# Substitutions in a nanobody against a Sulfurimonas PAS domain S-box protein

The target was a PAS domain S-box protein from Sulfurimonas, possibly a single domain of it.

Target sequence: MEHDNHFEFSANSSKDGIWSYDILKQEFNLSKEWKKRLGFAQDEKLGYFDYLGLIPDENRFDHHNAMHDVLENHSGELEYVHFTIQYPLITKSGEELEIEDIGNIFFNDDKKPVKIAGFHRDITNR

Starting nanobody, numbered sequentially along the chain: QVQLQESGGGLVQAGGSLRLSCAASGNISSLKDLGWYRQAPGKEREFVAAISDRGSTFYADSVKGRFTISRDNAKNTVYLQMNSLKPEDTAVYYCASAFEPYWGQGTQVTVSS

Modelled complex:
């Protein structure tokens, strides 16, 4: 669990949209290459809601609720829970993408969620 | 961990206004994004409005032009100004950070015709 630094290191060297969220600190991290693809400056600091704002309104709540349902209903036999979600996304320049969001939610010894880490994969032409 | 408390709901006639407050306490340096959500009886919770760490604002199409989200950093409080209220706005309103594991009690807004 504490070894998720490898995800963050790989994100800096990867083409995939590697992302993480520190739940306790409320800190969203998105790889620099993916930020640029979405239309943000590479050094621009983003909140999760800046990303969520790229999802069309009719799909935005479904994505957010799916993540909250996982967090609310997990009572913690497992150290992590895997998720896969797909949703449309419109970049700041207006490019329409389909995103596959794949990742894990990690829990501490007290069975509280502490971190989310995953990949945003562009699947538009699949 | 940040604790959030909603207030400001009530009963109002259609066309009226209310201002909701979301007061945060705890580790304020970790407060990045706040959103407002609502849930009407028998419906799924839906997004209403959000303000990002950078101050960008986002609104559901159903509330654009009527609702305004704002932040007062000195008071560590986020507001939702709701104007031109409609009966369809009747719901329990919740504020939350991204990925908050628990929803609070919320604040009831009831709009009569």
């Amino acid at each position: 669990m504490e070894h998720d630094n490898h995800f963050e290191f790989s994100a800096n060297s990867s083409k995939d949209g590697i992302w993480s969220y520190d739940i306790l600190k409320q800190e969203f991290n998105l790889s620099k290459e993916w930020k640029k693809r979405l239309g943000f400056a590479q050094d621009e600091k983003l909140g999760y809601f800046d990303y969520l704002g790229l999802i069309p309104d009719e799909n935005r709540f479904d994505h957010h609720n799916a993540m909250h349902d996982v967090l609310e209903n997990h009572s913690g036999e497992l150290e992590y829970v895997h998720f896969t979600i797909q949703y449309p996304l419109i970049t700041k320049s207006g490019e329409e993408l389909e995103i596959e969001d794949i990742g894990n939610i990690f829990f501490n010894d007290d069975k509280k969620p502490v971190k989310i880490a995953g990949f945003h994969r562009d699947i538009t032409n699949r | 961990q940040v604790q959030l408390q909603e207030s400001g709901g009530g009963l109002v006639q259609a066309g009226g206004s209310l201002r909701l407050s979301c007061a945060a306490s705890g580790n304020i340096s970790s407060l990045k994004d706040l959103g407002w959500y609502r849930q009407a009886p028998g419906k799924e919770r839906e997004f209403v409005a959000a303000i990002s760490d950078r101050g960008s604002t986002f609104y559901a199409d159903s509330v654009k032009g009527r609702f305004t989200i704002s932040r007062d950093n000195a008071k560590n409080t986020v507001y939702l100004q709701m104007n031109s209220l409609k009966p369809e706005d009747t719901a329990v309103y919740y504020c939350a950070s991204a990925f908050e594991p628990y929803w609070g009690q919320g604040t009831q807004v009831t709009v009569s015709s």

All structures and binding changes described here were predicted by computation rather than measured.

## P101F

P101F, in CDR3, left predicted affinity about the same. Pro101 had rested against the target's Pro113, and the larger phenylalanine also reached Ile23, Leu71 and Ile116. However, the binder's Phe99 lost contact with Leu71, and framework Arg45 lost its salt bridge to target Glu72. Gains and losses may have cancelled, and the starting design remained the baseline.

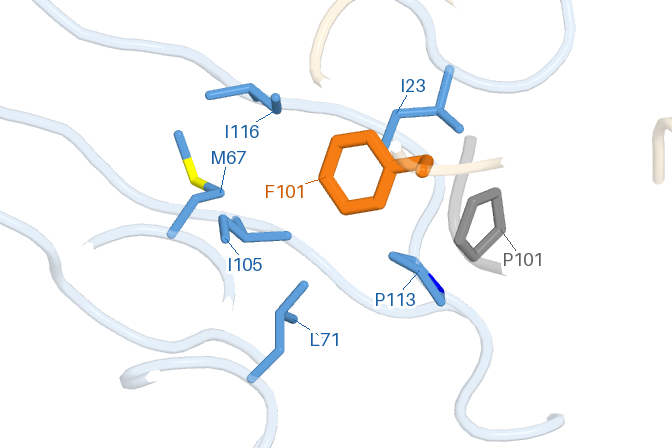
P101F, with the old side chain gray, the new one orange, and target residues including Ile23, Leu71 and Pro113 blue. The close-ups each come from a single predicted structure, whose polar contacts are dashed; a bond that most other predictions lack is treated as absent in the text.

## S52R

With S52R in CDR2, the nanobody was a poorer predicted binder. Ser52 had packed against target Asp50 and hydrogen-bonded to it. Arginine formed a salt bridge instead, but the binder's Asp33 lost its hydrogen bond to the backbone of target Phe49. Accommodating the long side chain probably cost more than the charge pairing returned.

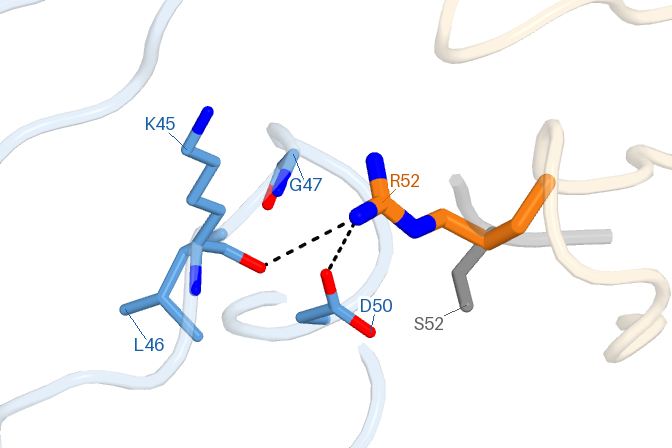
S52R beside target Lys45, Leu46, Gly47 and Asp50.

## R54W

The CDR2 variant R54W ranked about level with the baseline and was not kept. Arg54 had formed a salt bridge with target Glu44 while lying near the like-charged Lys92. Tryptophan removed both attraction and repulsion, packed against Glu44 and Lys45, and hydrogen-bonded to the Lys45 backbone, apparently an even trade.

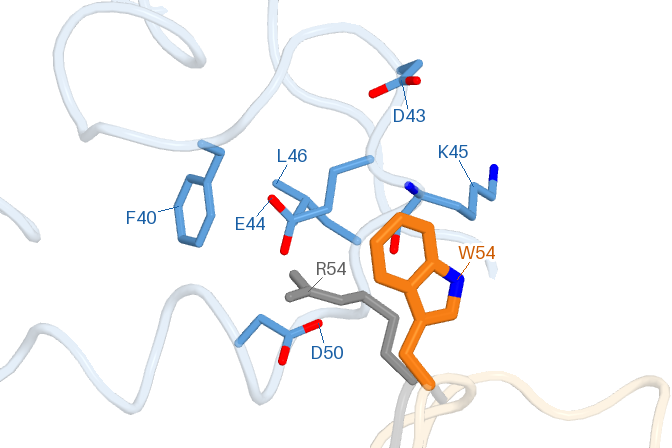
R54W among target Phe40, Glu44, Lys45 and Leu46.

## F99D

Predicted affinity was far lower with F99D in CDR3. Phe99 had nestled among the target's Tyr21, Tyr48, Met67, Leu71 and Ile116, whereas the aspartate variant could not be placed reliably. A short, charged side chain would probably leave this hydrophobic pocket underfilled and pay heavily for shedding its water.

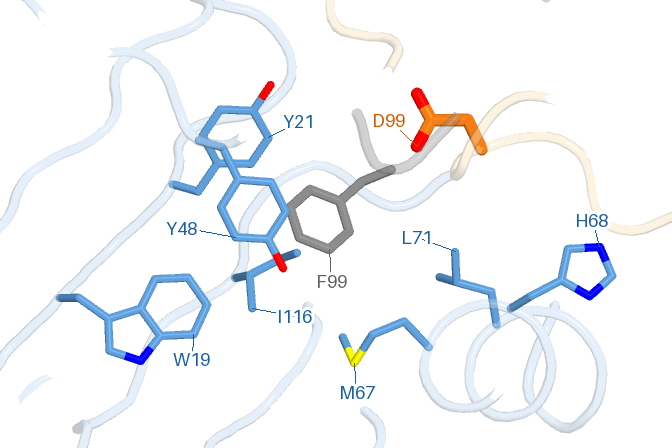
F99D with target Tyr21, Tyr48, Met67, Leu71 and Ile116.

## S52K

S52K was predicted to bind more weakly. Lysine exchanged serine's hydrogen bond to target Asp50 for a salt bridge and still packed there, but the binder's Arg54 lost its packing and salt bridge with target Glu44. As with arginine, a long side chain here seemed to unsettle its neighbours.

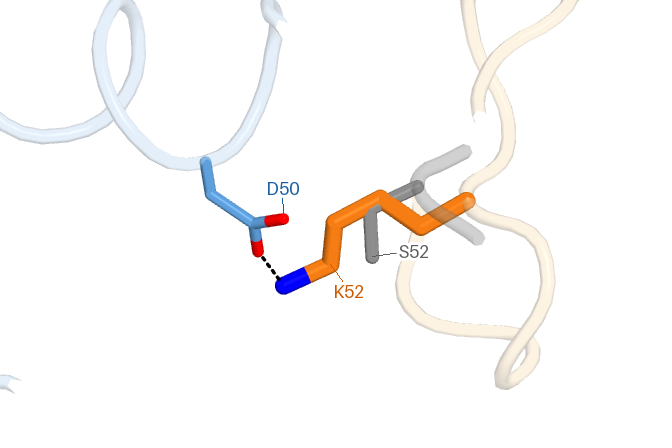
S52K next to target Asp50.

## A50L

The CDR2 substitution A50L ranked far lower. Ala50 had laid its methyl group against target Phe49, and with leucine the model found no dependable binding arrangement. Both residues are nonpolar, so size is the likely explanation: a snug contact may have had no room for a branched side chain.

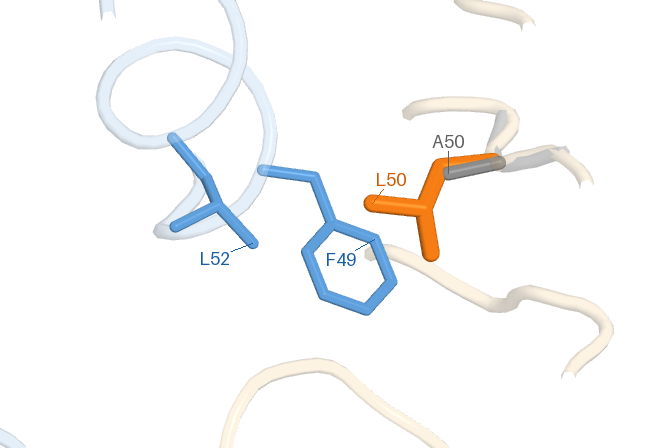
A50L overlaid on the baseline's pose, with target Phe49 and Leu52.

## D33R

By the model, D33R in CDR1 made the nanobody much less likely to bind. Asp33 had packed against target Gly47 and Phe49 and hydrogen-bonded to the backbone of Tyr48 and Phe49, despite the negative Asp50 nearby. Arginine gave no trustworthy complex. Its side chain cannot accept hydrogen bonds from backbone NH groups, which plausibly mattered more than relieving the repulsion.

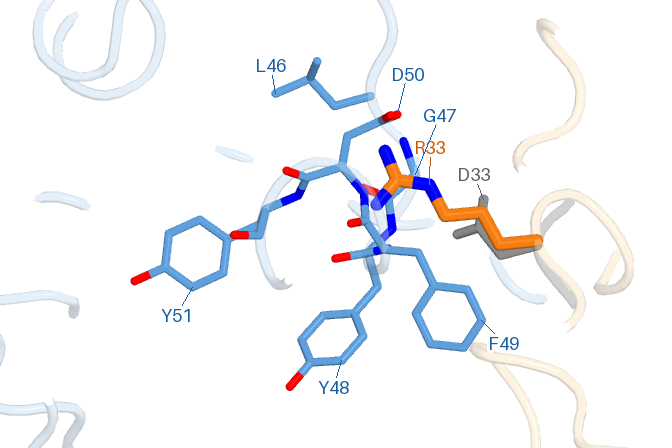
D33R superimposed on the baseline's pose, near target Gly47, Tyr48, Phe49 and Asp50.

## R54H/E100L

R54H/E100L, spanning CDR2 and CDR3, made little difference to predicted affinity, and neither substitution was retained. His54 gave up arginine's salt bridge to target Glu44 but kept the packing, and hydrogen-bonded to Asp50 and the Lys45 backbone, perhaps in compensation. Binder residue 100 only grazed target His68, whether as glutamate or leucine.

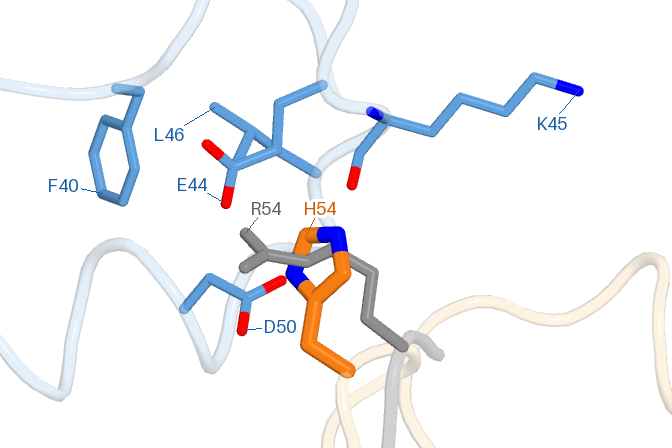
R54H with target Glu44, Lys45 and Asp50.

## S52Y

S52Y produced a far poorer predicted binder. Where serine had fitted closely against target Asp50, the interface now had to hold a rigid aromatic ring, and no convincing bound structure emerged. Together with the arginine and lysine variants, this suggested that CDR2 had little space at this position.

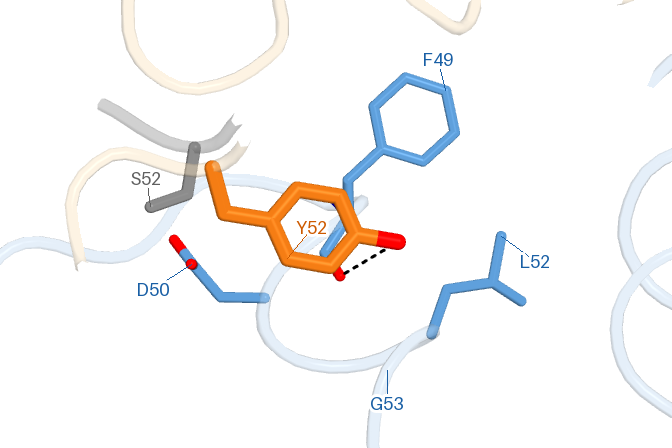
S52Y alongside target Phe49, Asp50, Leu52 and Gly53.

## D33T/Y59N

The variant D33T/Y59N ranked far below the baseline. Its placement on the target was uncertain. Tyr59, in CDR2, had made no consistent target contact, so one possibility is that threonine was too short to replace Asp33's hydrogen bonds to the target backbone. Neither substitution was tested alone, however, and Y59N could have altered the nanobody's own structure.

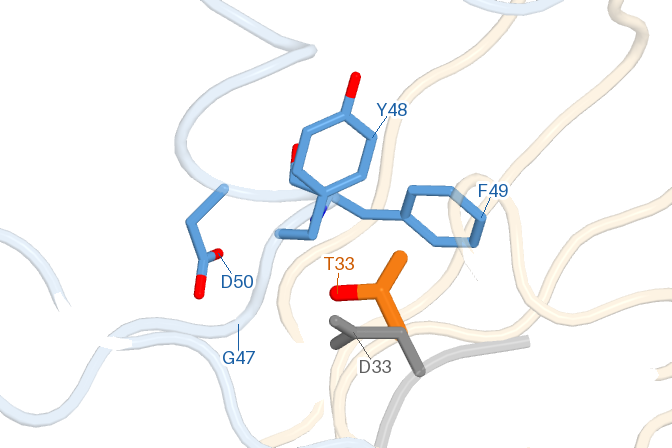
D33T laid onto the baseline's pose, with target Gly47, Tyr48, Phe49 and Asp50.

## P101Y

P101Y was predicted to bind about as tightly as the baseline and was set aside. Tyrosine kept proline's contact with target Pro113 and added Ile23 and Leu24, but the salt bridge from binder Arg45 to target Glu72 disappeared. As with phenylalanine, extra packing seemed to be offset elsewhere.

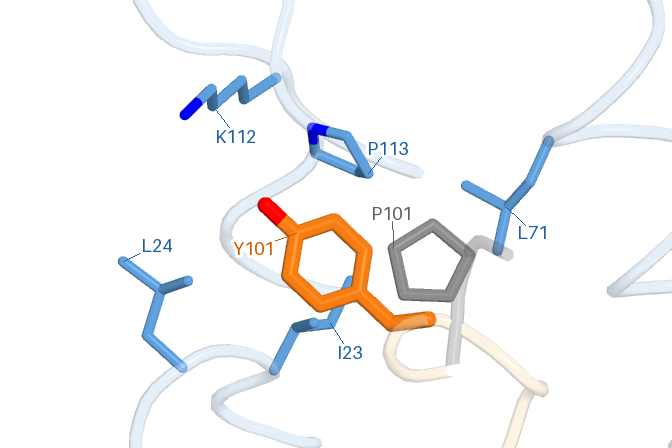
P101Y near target Ile23, Leu24 and Pro113.

## D33E/S52G

D33E/S52G was a better predicted binder and became the baseline. Glutamate, one methylene longer than aspartate, preserved the hydrogen bonds to the backbone of target Tyr48 and Phe49 and added packing against Tyr48. Gly52 surrendered serine's hydrogen bond and only brushed target Phe49 and Asp50. Removing that side chain may have made room for glutamate, but the two contributions could not be separated.

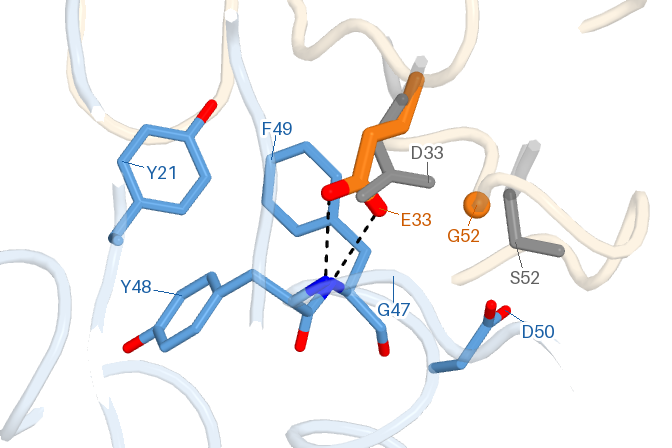
D33E/S52G with target Tyr21, Gly47, Tyr48, Phe49 and Asp50.

## F99D on D33E/S52G

On the new baseline, F99D again ranked far lower. With a carboxylate replacing the ring that had sat among target Tyr21, Tyr48, Met67, Leu71 and Ile116, the model could not settle on a complex. The CDR1 and CDR2 changes evidently had not relaxed the need for hydrophobic packing in CDR3.

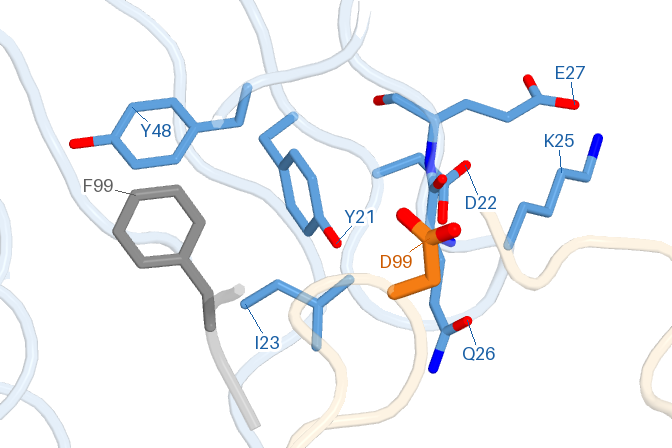
F99D overlaid on the baseline's pose, with target Tyr21, Ile23, Gln26 and Tyr48.

## E33Y

E33Y lowered predicted affinity sharply. Glu33 had fitted against target residues Gly47 to Phe49, and the tyrosine variant had no reliable bound position. Tyrosine can form hydrogen bonds, but its bulky ring and lone hydroxyl probably could not reproduce a carboxylate's grip on the backbone.

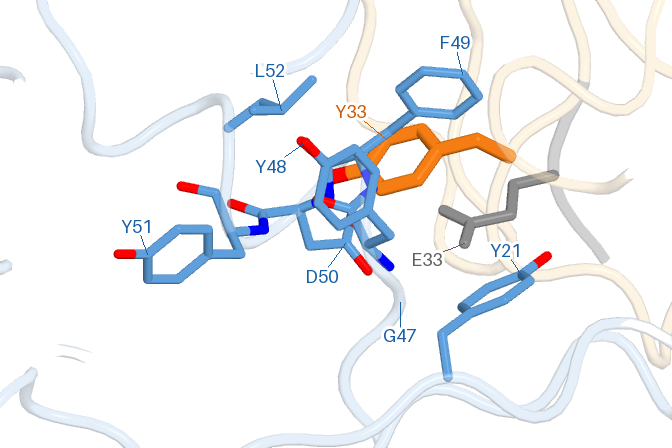
E33Y superimposed on the baseline's pose, beside target Gly47, Tyr48, Phe49 and Asp50.

## R54H

Made alone, R54H left the ranking essentially unchanged and was not adopted. Histidine traded arginine's contacts with target Glu44 and Asp50 for packing against Lys45 and a hydrogen bond to its backbone. Elsewhere, binder Phe99 gained contact with target Trp19, while framework Lys64 lost a salt bridge to target Asp57. These and other shifts apparently balanced out.

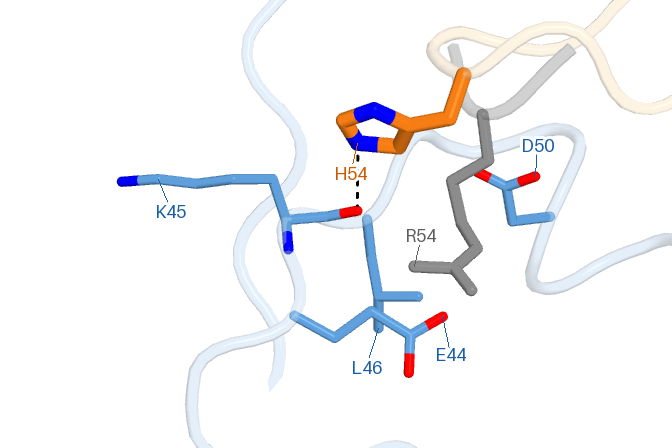
R54H near target Glu44, Lys45, Leu46 and Asp50.

## R54L

R54L was predicted to bind more tightly and joined the baseline. Leucine lost the salt bridge to target Glu44 but escaped the like charge of Lys92. It kept the packing against Glu44 and Asp50 and the hydrogen bond from its own backbone to Asp50, while newly reaching Phe40 and Leu46. Tryptophan and histidine had also replaced the charged arginine without engaging those nonpolar residues, so hydrophobic fit is the likelier explanation.

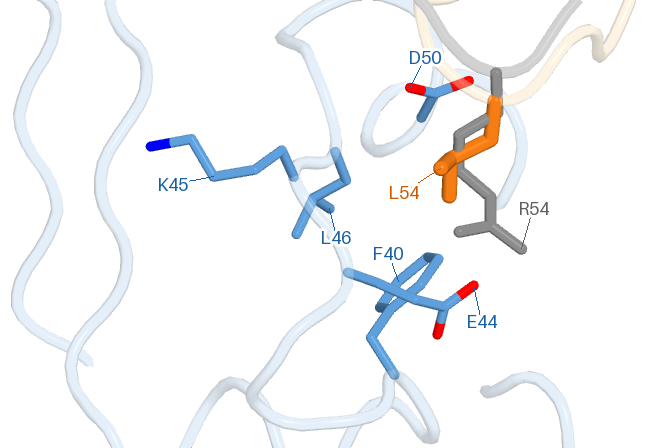
R54L among target Phe40, Glu44, Leu46 and Asp50.

## D53Y/F58L

The CDR2 pair D53Y/F58L was about as likely to bind as the baseline, by the model, and was not carried forward. Tyr53 removed a negative charge near target Asp50 and contacted Lys45 and Leu46 instead of Gly47. Leu58 retained phenylalanine's contacts with target Phe49 and Arg60 but exchanged Gly53 for Leu52. The contacts did not reveal whether both substitutions were neutral or offset each other.

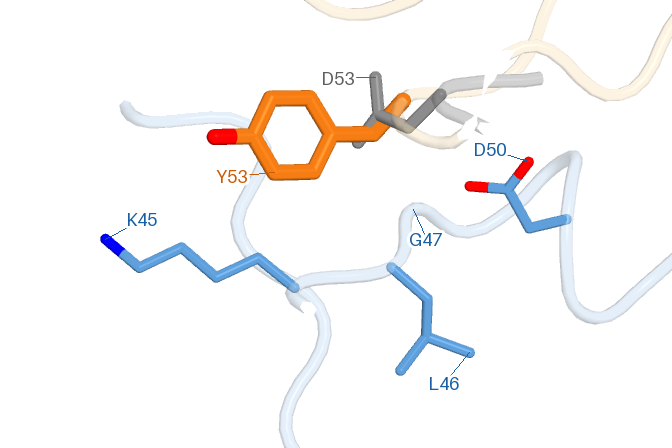
D53Y with target Lys45, Leu46, Gly47 and Asp50.

## Y102E

Predicted affinity was higher with Y102E in CDR3, and the substitution was kept. Tyr102 had leaned against target Lys112, whereas glutamate formed a salt bridge with it. Unlike the salt bridges introduced at binder position 52, this one came with no losses elsewhere, which may explain why it helped.

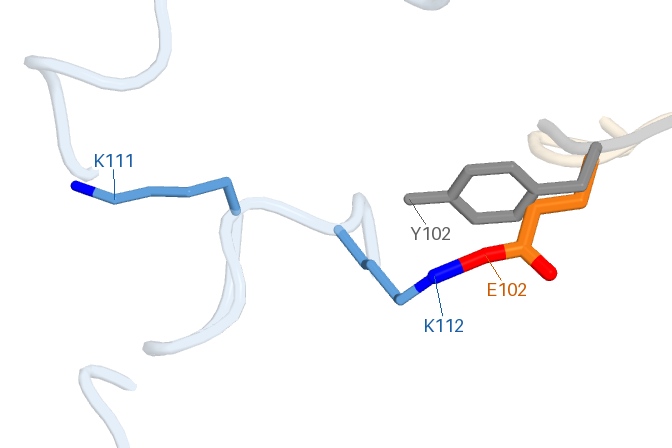
Y102E beside target Lys111 and Lys112.

## The final design

The best design carried D33E/S52G/R54L/Y102E. It ranked far higher than the starting nanobody, and its interface was predicted with confidence.

Final sequence: QVQLQESGGGLVQAGGSLRLSCAASGNISSLKELGWYRQAPGKEREFVAAIGDLGSTFYADSVKGRFTISRDNAKNTVYLQMNSLKPEDTAVYYCASAFEPEWGQGTQVTVSS

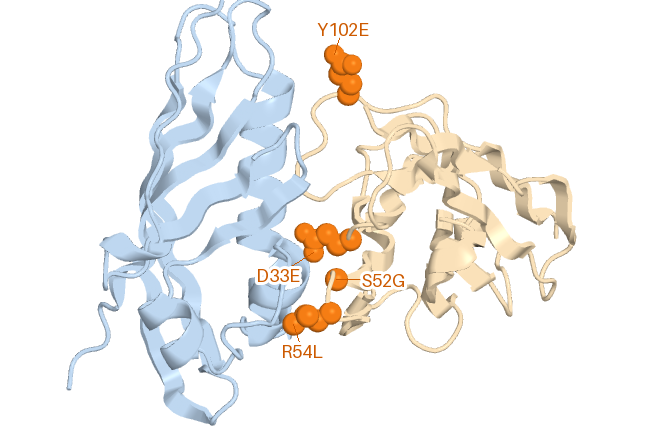
The whole final complex, with the target pale blue, the binder pale orange and the substituted side chains as orange spheres.

## What this target wants from a binder

The predictions favored two anchors. One was the hydrophobic ring of binder Phe99, in the pocket lined by target Tyr21, Tyr48, Met67, Leu71 and Ile116. The other was a carboxylate at binder position 33, hydrogen-bonded to the backbone of target Tyr48 and Phe49. Nearby, they favored small residues at binder positions 50 and 52, with Ala50 retained and Gly52 paired with Glu33.

Further predicted gains came from Leu54 against target Phe40 and Leu46, and from Glu102 opposite target Lys112. The framework also took part, with Tyr37, Arg45, Phe47 and Trp103 meeting the target's helical residues, although these binder positions were never varied.

The model disfavored aspartate at 99, bulk at 50 or 52, and loss of the carboxylate at 33, while aromatic rings at 54 or 101 brought no clear benefit. A new contact or salt bridge was therefore best judged alongside whatever it displaced.